Engineer: The target is a DUF1311 domain-containing protein from Rhodospirillales, and the binder is a nanobody. What makes this site chemically hard?

Analyst: It is rich in acids, but they sit among histidines, a methionine and small residues such as alanine and serine. A binder has to answer the negative charge and still fill the less polar patches between. Everything we discuss is computed: the structures are models, and each call on binding is a prediction from a modelled interface, not a measurement.

Engineer: Here are the sequences, both numbered sequentially from the first residue shown, so the nanobody positions don't follow an antibody numbering scheme.
Target: MFRSLAILSTFALLLATPAFAQDAQPSFDCAKASTTLEHAICSDDILSGIDADLAAIYTEALAQAADPETLRAEQRDWASQRSAACGIVPGADDDMVEISSAAHTCLIELYTARMANLAEASPVAGEVPDPARLLTGLWQLSDLIEAQDPALTGSGQKGRLIRLDRHSLSTLGGAGCAGPTLQPLAEARARPLDAEEAALIAKADAAQANSVEGVAGFCLGRLFALYLPGADGSLLVADASATYRLTRLSSGTP
Starting binder: QVKLEESGGGLVQAGRSLRLSCAASEHLLSITSMGWFRQAPGKERESVAVIKVETDKTSYADSVKGRFTISRDNAKKTLYLQMNSLKPEDTAVYYCAAKLRSNLPSLSWGQGTQVTVSS

Modelled complex:
């Protein structure tokens, strides 16, 4: 009695791609950074990310603007005021410069306010939001509901800043996914899923029952995370490392 | 958090050379820039030389340009400052610093090493 084993000899060595949150780039070339503000943005994962997010929102707003020249002038003026608005003293071209935690908070608030203003100036009235636009932006962890990764237990997670982007996602525990496929939640529920993927949906449903609106992120064909809007604009997230709630700090809704 | 440890300071005659070393203990992958700073008695700390890890772009204070060379050895996790043609005005405590990429970057500092240049 011969056992026929079809052995697939594909020993393709999978090159582990780096965690993509660590490679966030701002809207400008950091090799050419020359001001205190530019150096501060280039060394800061959050500031780099929201600078890029603002540029994407601005580009979309510009494409839809009735008066693009006025919008360009407003953006240049806004950009030129960032240092003064946040008490950042102009300095020499020295990338060993620090900014205060107060200046850092100020920049986050300034950027998030500008993103909201740009979204209001170019509303897409009456359309159902793109699920990926529900994710895009800066979030703050407001509640750690359950941690599957033991490194996440205990105090110290609340208040953590998390940037979400349709092009790169990570779990709370730090596992990354470059180029995720984003689908409406209903399509994820309709797919045949393995036991681990089904358990992820069950965790999300236990924390926030039967959401109809939401986004499923897939990585290399496998369910990676679920993102479920709450009634108050919060976001419930279930990934392999944890189930947690986020509060939006920046608008990703143009 | 990175720990930085300077060595190679001491007393040296004007016109001679000295090489400072800064060993980093761990977490080098998040370092975006490293540099040497100095503080003379009664003076503010000043930047001497800076190297950007990603590009190896260097910058120098005008007072040391052409005499000092900053370099690093990734395999040894070590930053160097080669100081040639030393002058009494170079007398200071020399500090190694590293800038880490993070959500709120700050500089990590070594404890400093004394350099004294006698005339």
């Amino acid at each position: 009695m011969f056992r026929s084993l079809a052995i697939l000899s594909t020993f393709a060595l999978l090159l582990a791609t780096p965690a993509f949150a660590q490679d966030a780039q701002p809207s400008f070339d950091c090799a050419k950074a020359s001001t205190t503000l530019e150096h501060a943005i280039c060394s800061d994962d959050i500031l780099s990310g929201i600078d890029a997010d603002l540029a994407a929102i601005y580009t979309e707003a510009l494409a839809q603007a009735a008066d693009p020249e006025t919008l360009r002038a407003e953006q240049r003026d806004w950009a030129s005021q960032r240092s003064a608005a946040c008490g950042i003293v102009p300095g020499a071209d020295d990338d060993m410069v620090e900014i205060s935690s107060a200046a850092h908070t100020c920049l986050i608030e300034l950027y998030t306010a500008r993103m909201a203003n740009l979204a209001e100036a170019s509303p897409v009235a009456g359309e159902v939001p793109d699920p990926a636009r529900l994710l895009t932006g800066l979030w703050q962890l407001s509640d750690l509901i359950e941690a599957q990764d033991p490194a996440l237990t205990g105090s110290g997670q609340k208040g953590r800043l998390i940037r979400l982007d349709r092009h790169s996602l990570s779990t709370l525990g730090g596992a990354g996914c470059a180029g995720p496929t984003l689908q409406p939640l209903a399509e994820a529920r309709a797919r045949p899923l393995d036991a681990e993927e089904a358990a992820l949906i069950a965790k999300a449903d236990a924390a926030q029952a039967n959401s109809v609106e939401g986004v499923a992120g897939f990585c290399l064909g496998r369910l990676f995370a679920l993102y479920l809007p709450g009634a108050d604009g919060s976001l419930l997230v279930a990934d392999a490392s944890a189930t947690y709630r986020l509060t939006r700090l920046s608008s990703g809704t143009p | 958090q990175v720990k930085l440890e300077e060595s190679g300071g001491g007393l040296v005659q004007a016109g001679r050379s000295l090489r400072l070393s800064c060993a980093a203990s761990e977490h080098l992958l998040s370092i975006t820039s490293m540099g040497w700073f100095r503080q003379a008695p009664g003076k503010e700390r000043e930047s001497v030389a800076v190297i950007k890890v990603e590009t190896d772009k260097t910058s120098y204070a005008d007072s040391v340009k052409g005499r000092f060379t900053i370099s690093r050895d990734n395999a040894k996790k070590t930053l160097y400052l080669q100081m040639n043609s030393l002058k009494p005005e170079d007398t200071a405590v020399y500090y190694c610093a590293a800038k880490l990429r993070s959500n709120l970057p700050s500089l990590s500092w070594g404890q400093g090493t004394q350099v004294t240049v006698s005339s």

Engineer: The first candidate is p.Lys52Arg, in CDR2. Verdict?

Analyst: Beneficial, by prediction, so Arg52 enters the working design. The starting binder has no reliably modelled pose, so Lys52's own contacts are unknown. Arg52 is modelled forming salt bridges with the target's Asp93 and Asp95, lying against Asp95 and hydrogen-bonding to His39. Both side chains are positive, so charge alone doesn't separate them; arginine's larger, flat charged group may simply reach more partners.

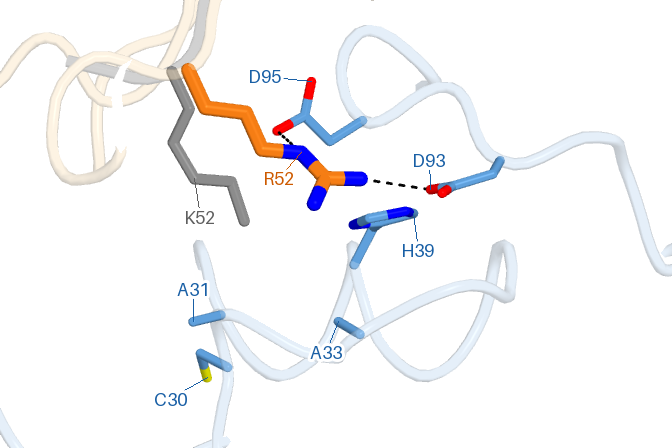
Close-up of p.Lys52Arg, with the old side chain in gray, the new one in orange and target residues including His39, Asp93 and Asp95 in blue. Throughout, dashed lines are the polar contacts of just the one model drawn; the description keeps to bonds found in a majority of the models.

Engineer: Next is p.Arg101Phe, in CDR3. Is the variant predicted to be the better binder here?

Analyst: No, predicted far worse, and the working design keeps Arg101. That arginine forms a salt bridge with the target's Asp45, hydrogen-bonds to Ser48 and to the backbone of Ala24 and Cys42, and packs against Asp23 and Ser43. Phenylalanine's contacts can't be modelled with confidence, but it has no charge to offer Asp45 and no side-chain hydrogen bonds, which probably accounts for much of the loss.

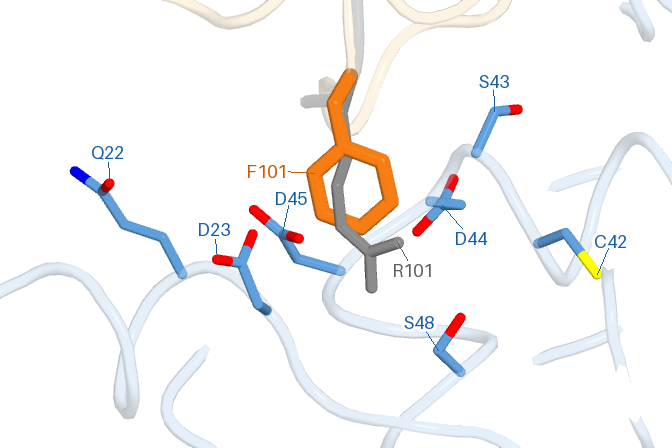
Close-up of p.Arg101Phe, with the variant laid onto the earlier design's pose, near target residues Asp23, Cys42, Ser43, Asp45 and Ser48.

Engineer: Now two CDR3 edits together, p.Leu104Ile/p.Leu107Met. What would you expect if they were applied to the binder and tested against the target?

Analyst: Expect weaker binding, likely; both leucines stay. Leu104 packs against the target's Ser101 and His104. Leu107 lies against Met96 and Glu98, and its backbone hydrogen-bonds to Glu98. The swaps are all hydrophobic, so the likeliest issue is a change of shape, but neither new side chain is confidently placed and the pair can't be pulled apart.

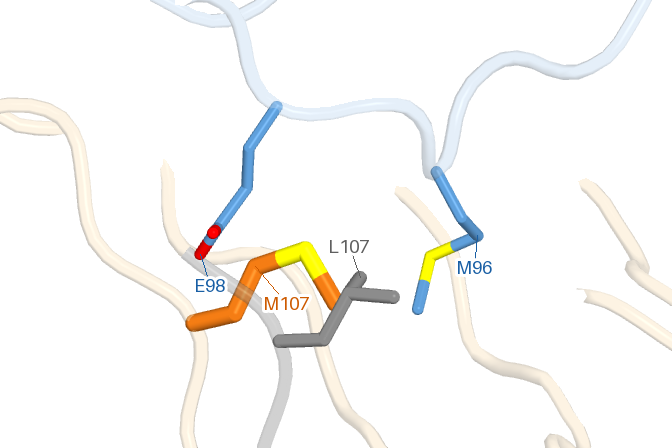
Close-up of p.Leu107Met from this candidate, near target residues Met96 and Glu98.

Engineer: Then p.Leu104Thr, alone. Verdict?

Analyst: Detrimental, by prediction, and Leu104 remains. This isolates the position: the leucine that packs on the target's Ser101 and His104 gives way to a smaller, more polar side chain. Lost hydrophobic surface is a reasonable inference, though the variant's own contacts aren't reliably modelled.

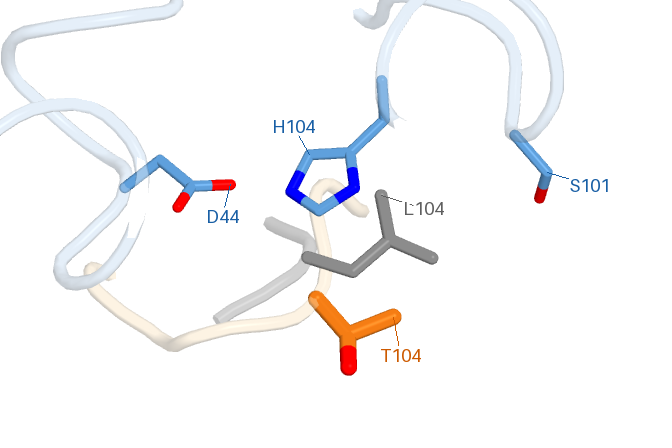
Close-up of p.Leu104Thr, near target residues Asp44, Ser101 and His104.

Engineer: The next candidate pairs a CDR1 edit with a CDR3 edit: p.Ser33Asp/p.Arg101Thr. Is it predicted to be the better binder?

Analyst: No, predicted far worse, so nothing changes in the working design. Ser33 hydrogen-bonds to the target's Asp95, and Arg101 makes the Asp45 salt bridge along with its other contacts. The candidate puts an acid where the neighbour is already an acid, and removes a positive charge facing another. Both should hurt on charge grounds, but the shares can't be divided, and the new contacts are uncertain.

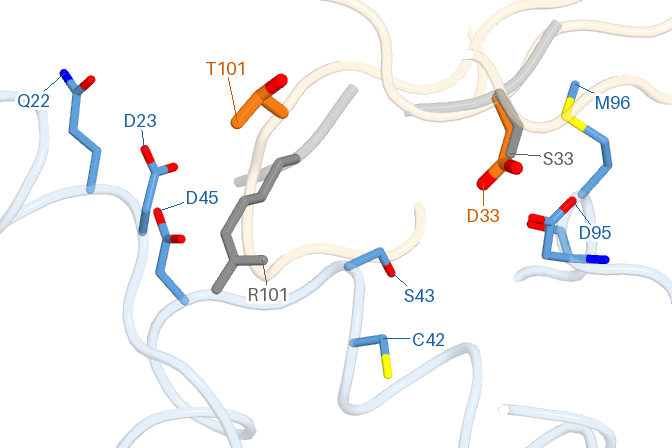
Close-up of p.Ser33Asp/p.Arg101Thr, with the variant laid onto the earlier design's pose, near target residues Ser43, Asp45 and Asp95.

Engineer: What would you expect from p.Pro105Gly, further along CDR3?

Analyst: Expect weaker binding, probably, and Pro105 is retained. The proline packs against the target's Ser43 and Asp44. Glycine has no side chain to do that, and it also makes a loop more flexible; either could contribute. The model gives no dependable picture of the glycine version.

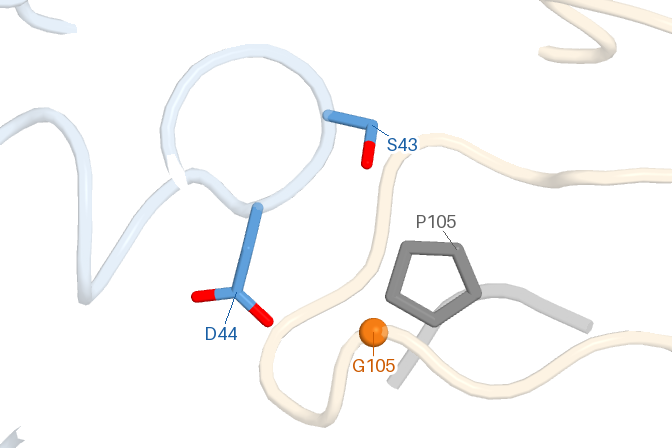
Close-up of p.Pro105Gly, near target residues Ser43 and Asp44.

Engineer: Now p.Val50His/p.Leu104Met, one edit in CDR2 and one in CDR3. Verdict?

Analyst: Beneficial, as a prediction, and both edits are carried forward. Val50 only packs on the target's Met96; His50 keeps that packing and adds a hydrogen bond to Asp94. Met104 still packs on His104 but no longer on Ser101. There are costs elsewhere: Arg52 loses its hydrogen bond to His39, and Lys99 loses one to the backbone of Asp95. The new polar contact at position 50 is the plausible gain, but the edits came together, so neither earns the credit alone.

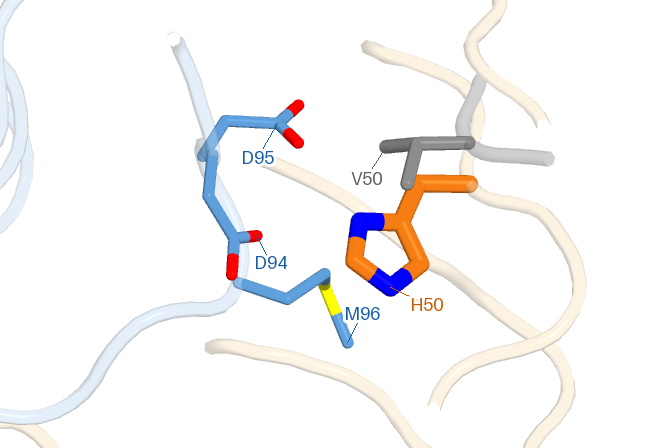
Close-up of p.Val50His from this candidate, near target residues Asp94, Asp95 and Met96.

Engineer: With those in place, p.Lys99Gln in CDR3. Is this variant predicted to be the better binder?

Analyst: No, predicted far worse; Lys99 stays. The lysine packs on the target's Ser43 and Met96 and hydrogen-bonds to the backbone of Val97. Glutamine is polar too, but it is shorter and uncharged, and on a surface this acidic losing a positive charge is a likely handicap. Its own contacts aren't confidently predicted.

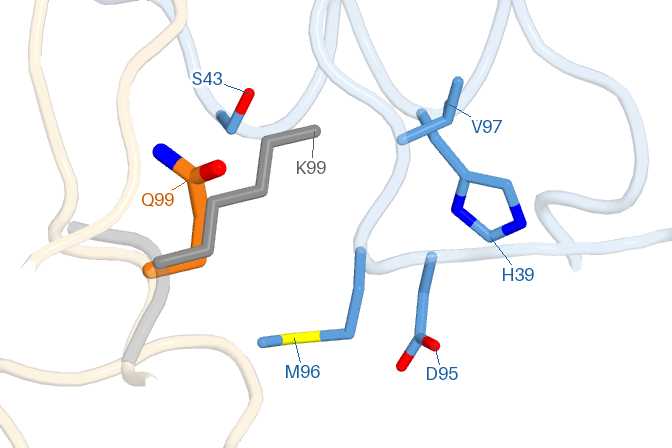
Close-up of p.Lys99Gln, with the variant laid onto the earlier design's pose, near target residues Ser43, Met96 and Val97.

Engineer: Over to CDR1 and p.Thr32Tyr. What would you expect of it against the target?

Analyst: Expect much stronger binding, probably, and Tyr32 joins the working design. Thr32 has only a slight contact with the target's Ser43. Tyr32 packs across His39, Cys42 and Ser43 and hydrogen-bonds to His39. A large aromatic side chain with a hydroxyl can do both jobs, which threonine is too small to do. Nearby, Ser33 switches its hydrogen bond from the Asp95 side chain to that residue's backbone and stops packing on Met96, while Arg101 loses its bond to the Ala24 backbone. The prediction improves despite those losses.

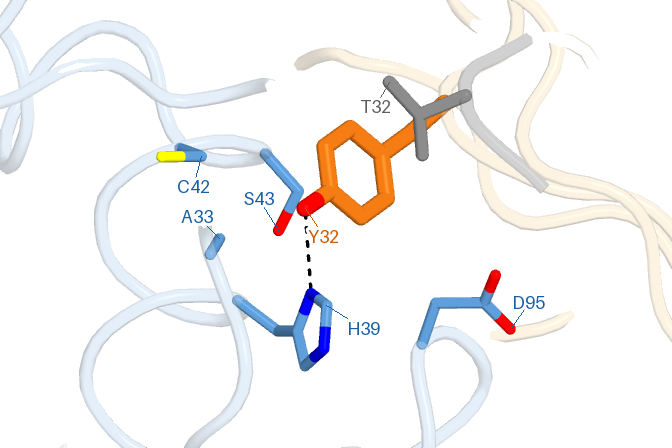
Close-up of p.Thr32Tyr, near target residues His39, Cys42, Ser43 and Asp95.

Engineer: The next edit is p.Ser102Phe, in CDR3. Verdict?

Analyst: Strongly detrimental, by prediction, so Ser102 stays. Here the backbone matters: residue 102 pairs backbone to backbone with the target's Ser43 and Asp45. With phenylalanine those hydrogen bonds vanish, leaving loose contact with Ser43, Asp44 and Asp45. The neighbours suffer too, as Asn103 loses its backbone hydrogen bond to His104 and Met104 loses its packing on Ser101 and His104. The bulk of the ring probably doesn't fit with the loop held this close.

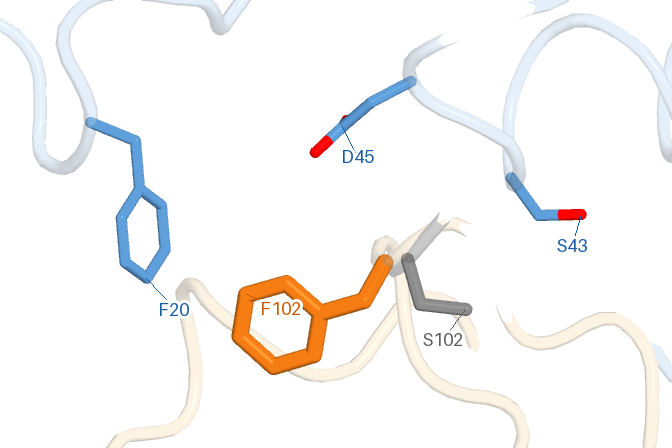
Close-up of p.Ser102Phe, near target residues Phe20, Ser43 and Asp45.

Engineer: Back to the new tyrosine, with a CDR3 edit alongside: p.Tyr32Lys/p.Leu107Ile. Is it predicted to be the better binder?

Analyst: No, predicted far worse, and the working design is unchanged. Tyr32 gives up its packing on the target's His39, Cys42 and Ser43 and its hydrogen bond to His39. Leu107 had been packing on Met96 and Glu98. Lysine brings charge but no aromatic ring, a likely weakness at position 32, though isoleucine at 107 may share the blame. Neither replacement is placed with confidence.

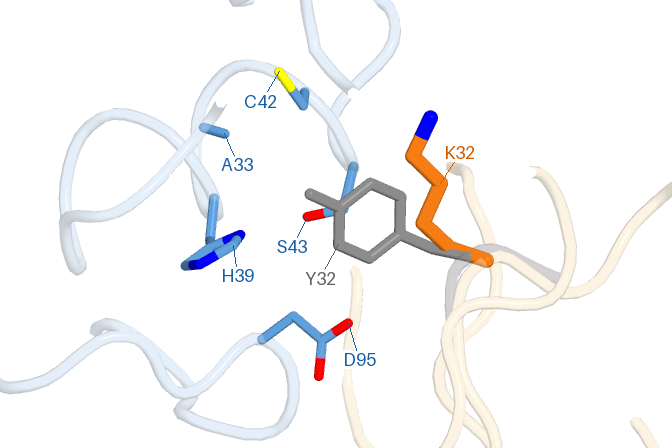
Close-up of p.Tyr32Lys from this candidate, near target residues His39, Cys42 and Ser43.

Engineer: Then p.Ile51Gly/p.Lys99Tyr, in CDR2 and CDR3. What would you expect?

Analyst: Expect much weaker binding, likely; both original residues are kept. Ile51 makes only marginal contact with the target's Asp95, whereas Lys99 packs on Met96 and hydrogen-bonds to the Val97 backbone. Tyrosine could in principle pack on a methionine, but it lacks lysine's charge. That may matter, yet glycine at 51 could also disturb the loop, and the variant's pose is too uncertain to settle it.

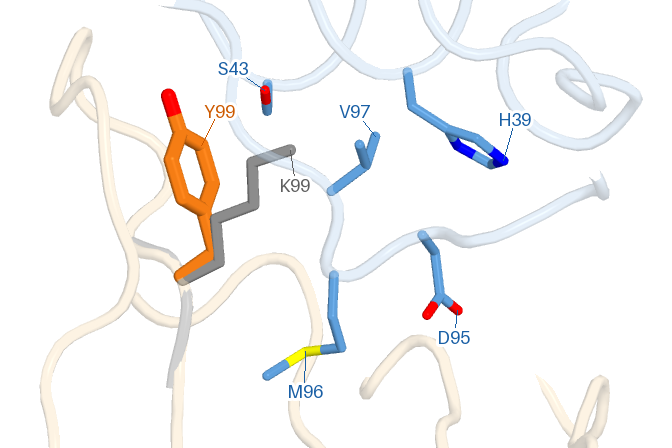
Close-up of p.Lys99Tyr from this candidate, with the variant laid onto the earlier design's pose, near target residues Ser43, Met96 and Val97.

Engineer: Another pair, p.Tyr32Arg/p.Leu100Met, in CDR1 and CDR3. Verdict?

Analyst: Strongly detrimental, by prediction, so Tyr32 and Leu100 both remain. Arg32 still packs on the target's Cys42 and Ser43 but loses everything Tyr32 had with His39. Ser33 also loses its hydrogen bond to the Asp95 backbone. Position 100 grazes Ser43 with either residue, so its contacts offer no explanation. The missing aromatic contact with His39 is the more visible change, though the edits weren't separated.

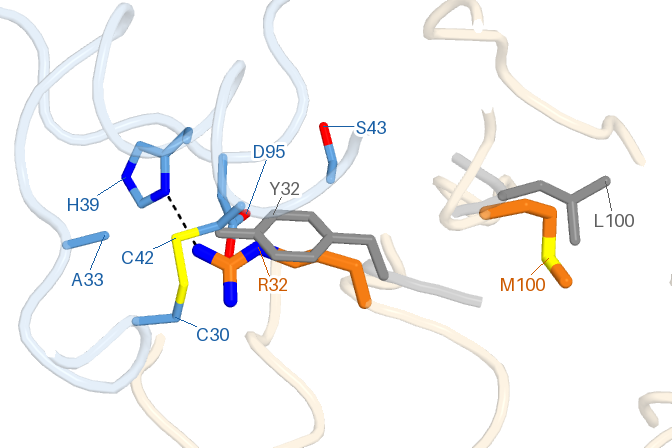
Close-up of p.Tyr32Arg/p.Leu100Met, near target residues His39, Cys42, Ser43 and Asp95.

Engineer: Two more in CDR3: p.Arg101Ser/p.Asn103Asp. Is that predicted to be the better binder?

Analyst: No, predicted worse, and neither is adopted. Ser101 packs on the target's Ser43 but loses the salt bridge with Asp45 and the hydrogen bond to the Cys42 backbone. Asp103 keeps its packing on Ile46 and its backbone hydrogen bond to His104, but puts a negative charge close to Asp45. Lys99 gains a hydrogen bond to Ser43, while His50 loses its bond to Asp94. Both edits make the charge balance around Asp45 less favourable, a likely reason for the result, with the split between them unknown.

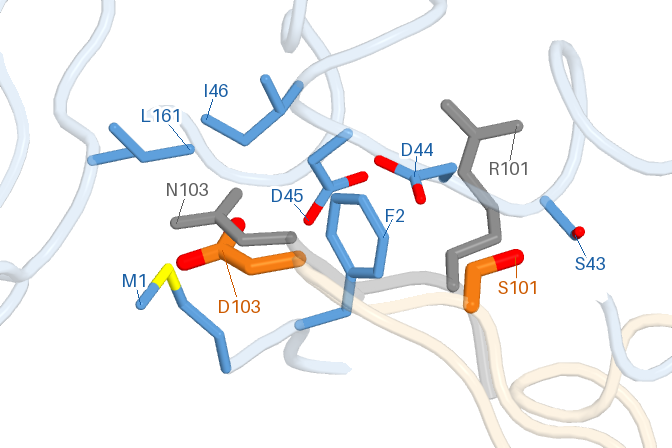
Close-up of p.Arg101Ser/p.Asn103Asp, near target residues Ser43, Asp44, Asp45 and Ile46.

Engineer: What would you expect if p.Lys99Gly were applied on its own?

Analyst: Expect much weaker binding, probably, so Lys99 stays once more. Glycine retains only a faint contact with the target's Met96, and the hydrogen bond to the Val97 backbone is gone. With no side chain there is neither reach nor charge, which fits the size of the predicted loss.

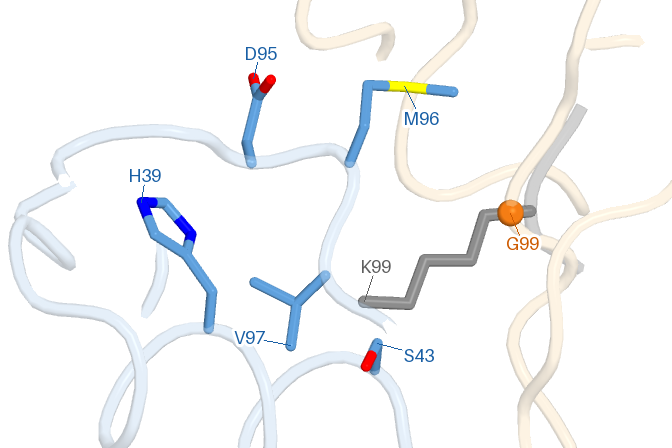
Close-up of p.Lys99Gly, near target residues Ser43, Met96 and Val97.

Engineer: And p.Thr55Asp, in CDR2. Verdict?

Analyst: Detrimental, by prediction, and Thr55 is kept. Threonine packs on the target's Ala31; aspartate hardly meets it. The other contacts are mixed. Arg52 gains hydrogen bonds to the backbone of Ala31 and Ala33 but stops packing on Asp95, Ser33 moves its hydrogen bond from the Asp95 backbone to the side chain, and His50 loses Asp94. The contacts alone don't settle it, but adding a negative charge to a binder facing so many acids is a plausible penalty.

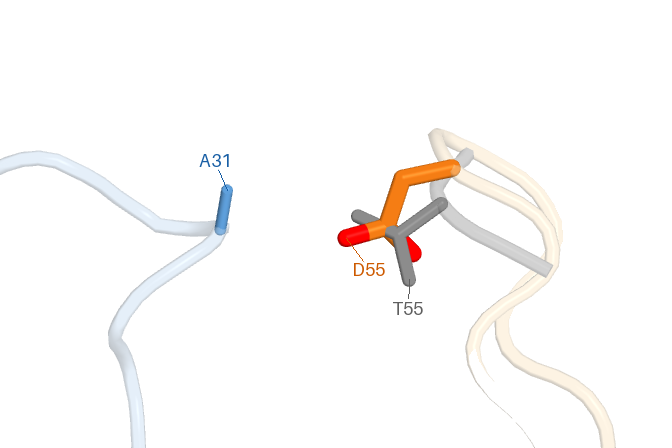
Close-up of p.Thr55Asp, near target residue Ala31.

Engineer: So which design finishes ahead?

Analyst: The one that took in p.Thr32Tyr, on top of p.Lys52Arg and p.Val50His/p.Leu104Met. It is predicted to bind far better than the starting binder, and its interface is confidently modelled.
Final binder: QVKLEESGGGLVQAGRSLRLSCAASEHLLSIYSMGWFRQAPGKERESVAHIRVETDKTSYADSVKGRFTISRDNAKKTLYLQMNSLKPEDTAVYYCAAKLRSNMPSLSWGQGTQVTVSS

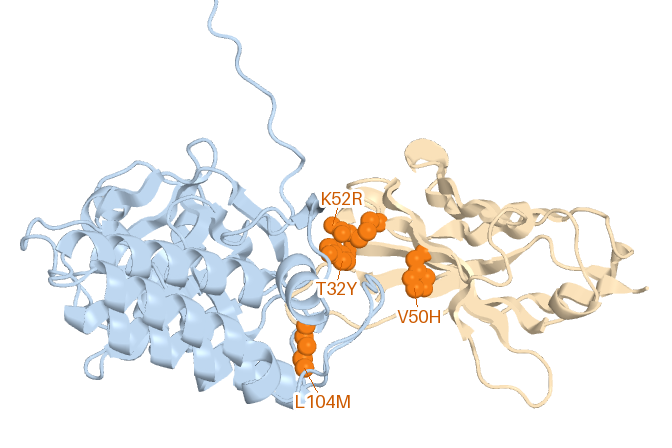
The whole final complex, with the target in pale blue, the binder in pale orange and the side chains that differ from the start shown as orange spheres.

Engineer: What does this target want from a binder?

Analyst: The predictions favor positive side chains aimed at the acids. Arg101 faces Asp45, and every replacement tried there loses ground, though only phenylalanine was tested alone. Lys99 serves Met96 and the Val97 backbone; glutamine and glycine each fail on their own. Arg52 is preferred to lysine, although in the final model it packs on Asp95 and bonds to the Cys30 backbone rather than keeping its first salt bridges. Lys57, never varied, pairs with Asp93.

Position 32 favors an aromatic side chain with a hydroxyl, set against His39, Cys42 and Ser43. Threonine is predicted weaker, as are lysine and arginine, though those two came with other edits. His50 suits Asp94, Asp95 and Met96, with its credit shared with Met104. Position 104 needs hydrophobic bulk towards His104: leucine or methionine serves, threonine does not.

Keep Ser102 small so the loop backbone can pair with Ser43 and Asp45, and keep Pro105 against Ser43 and Asp44. Leu107 is best left alone, though its replacements were only tried in pairs. Above all, avoid adding acids: aspartate at 55 is predicted to hurt by itself, and at 33 and 103 it appears only in candidates that lose.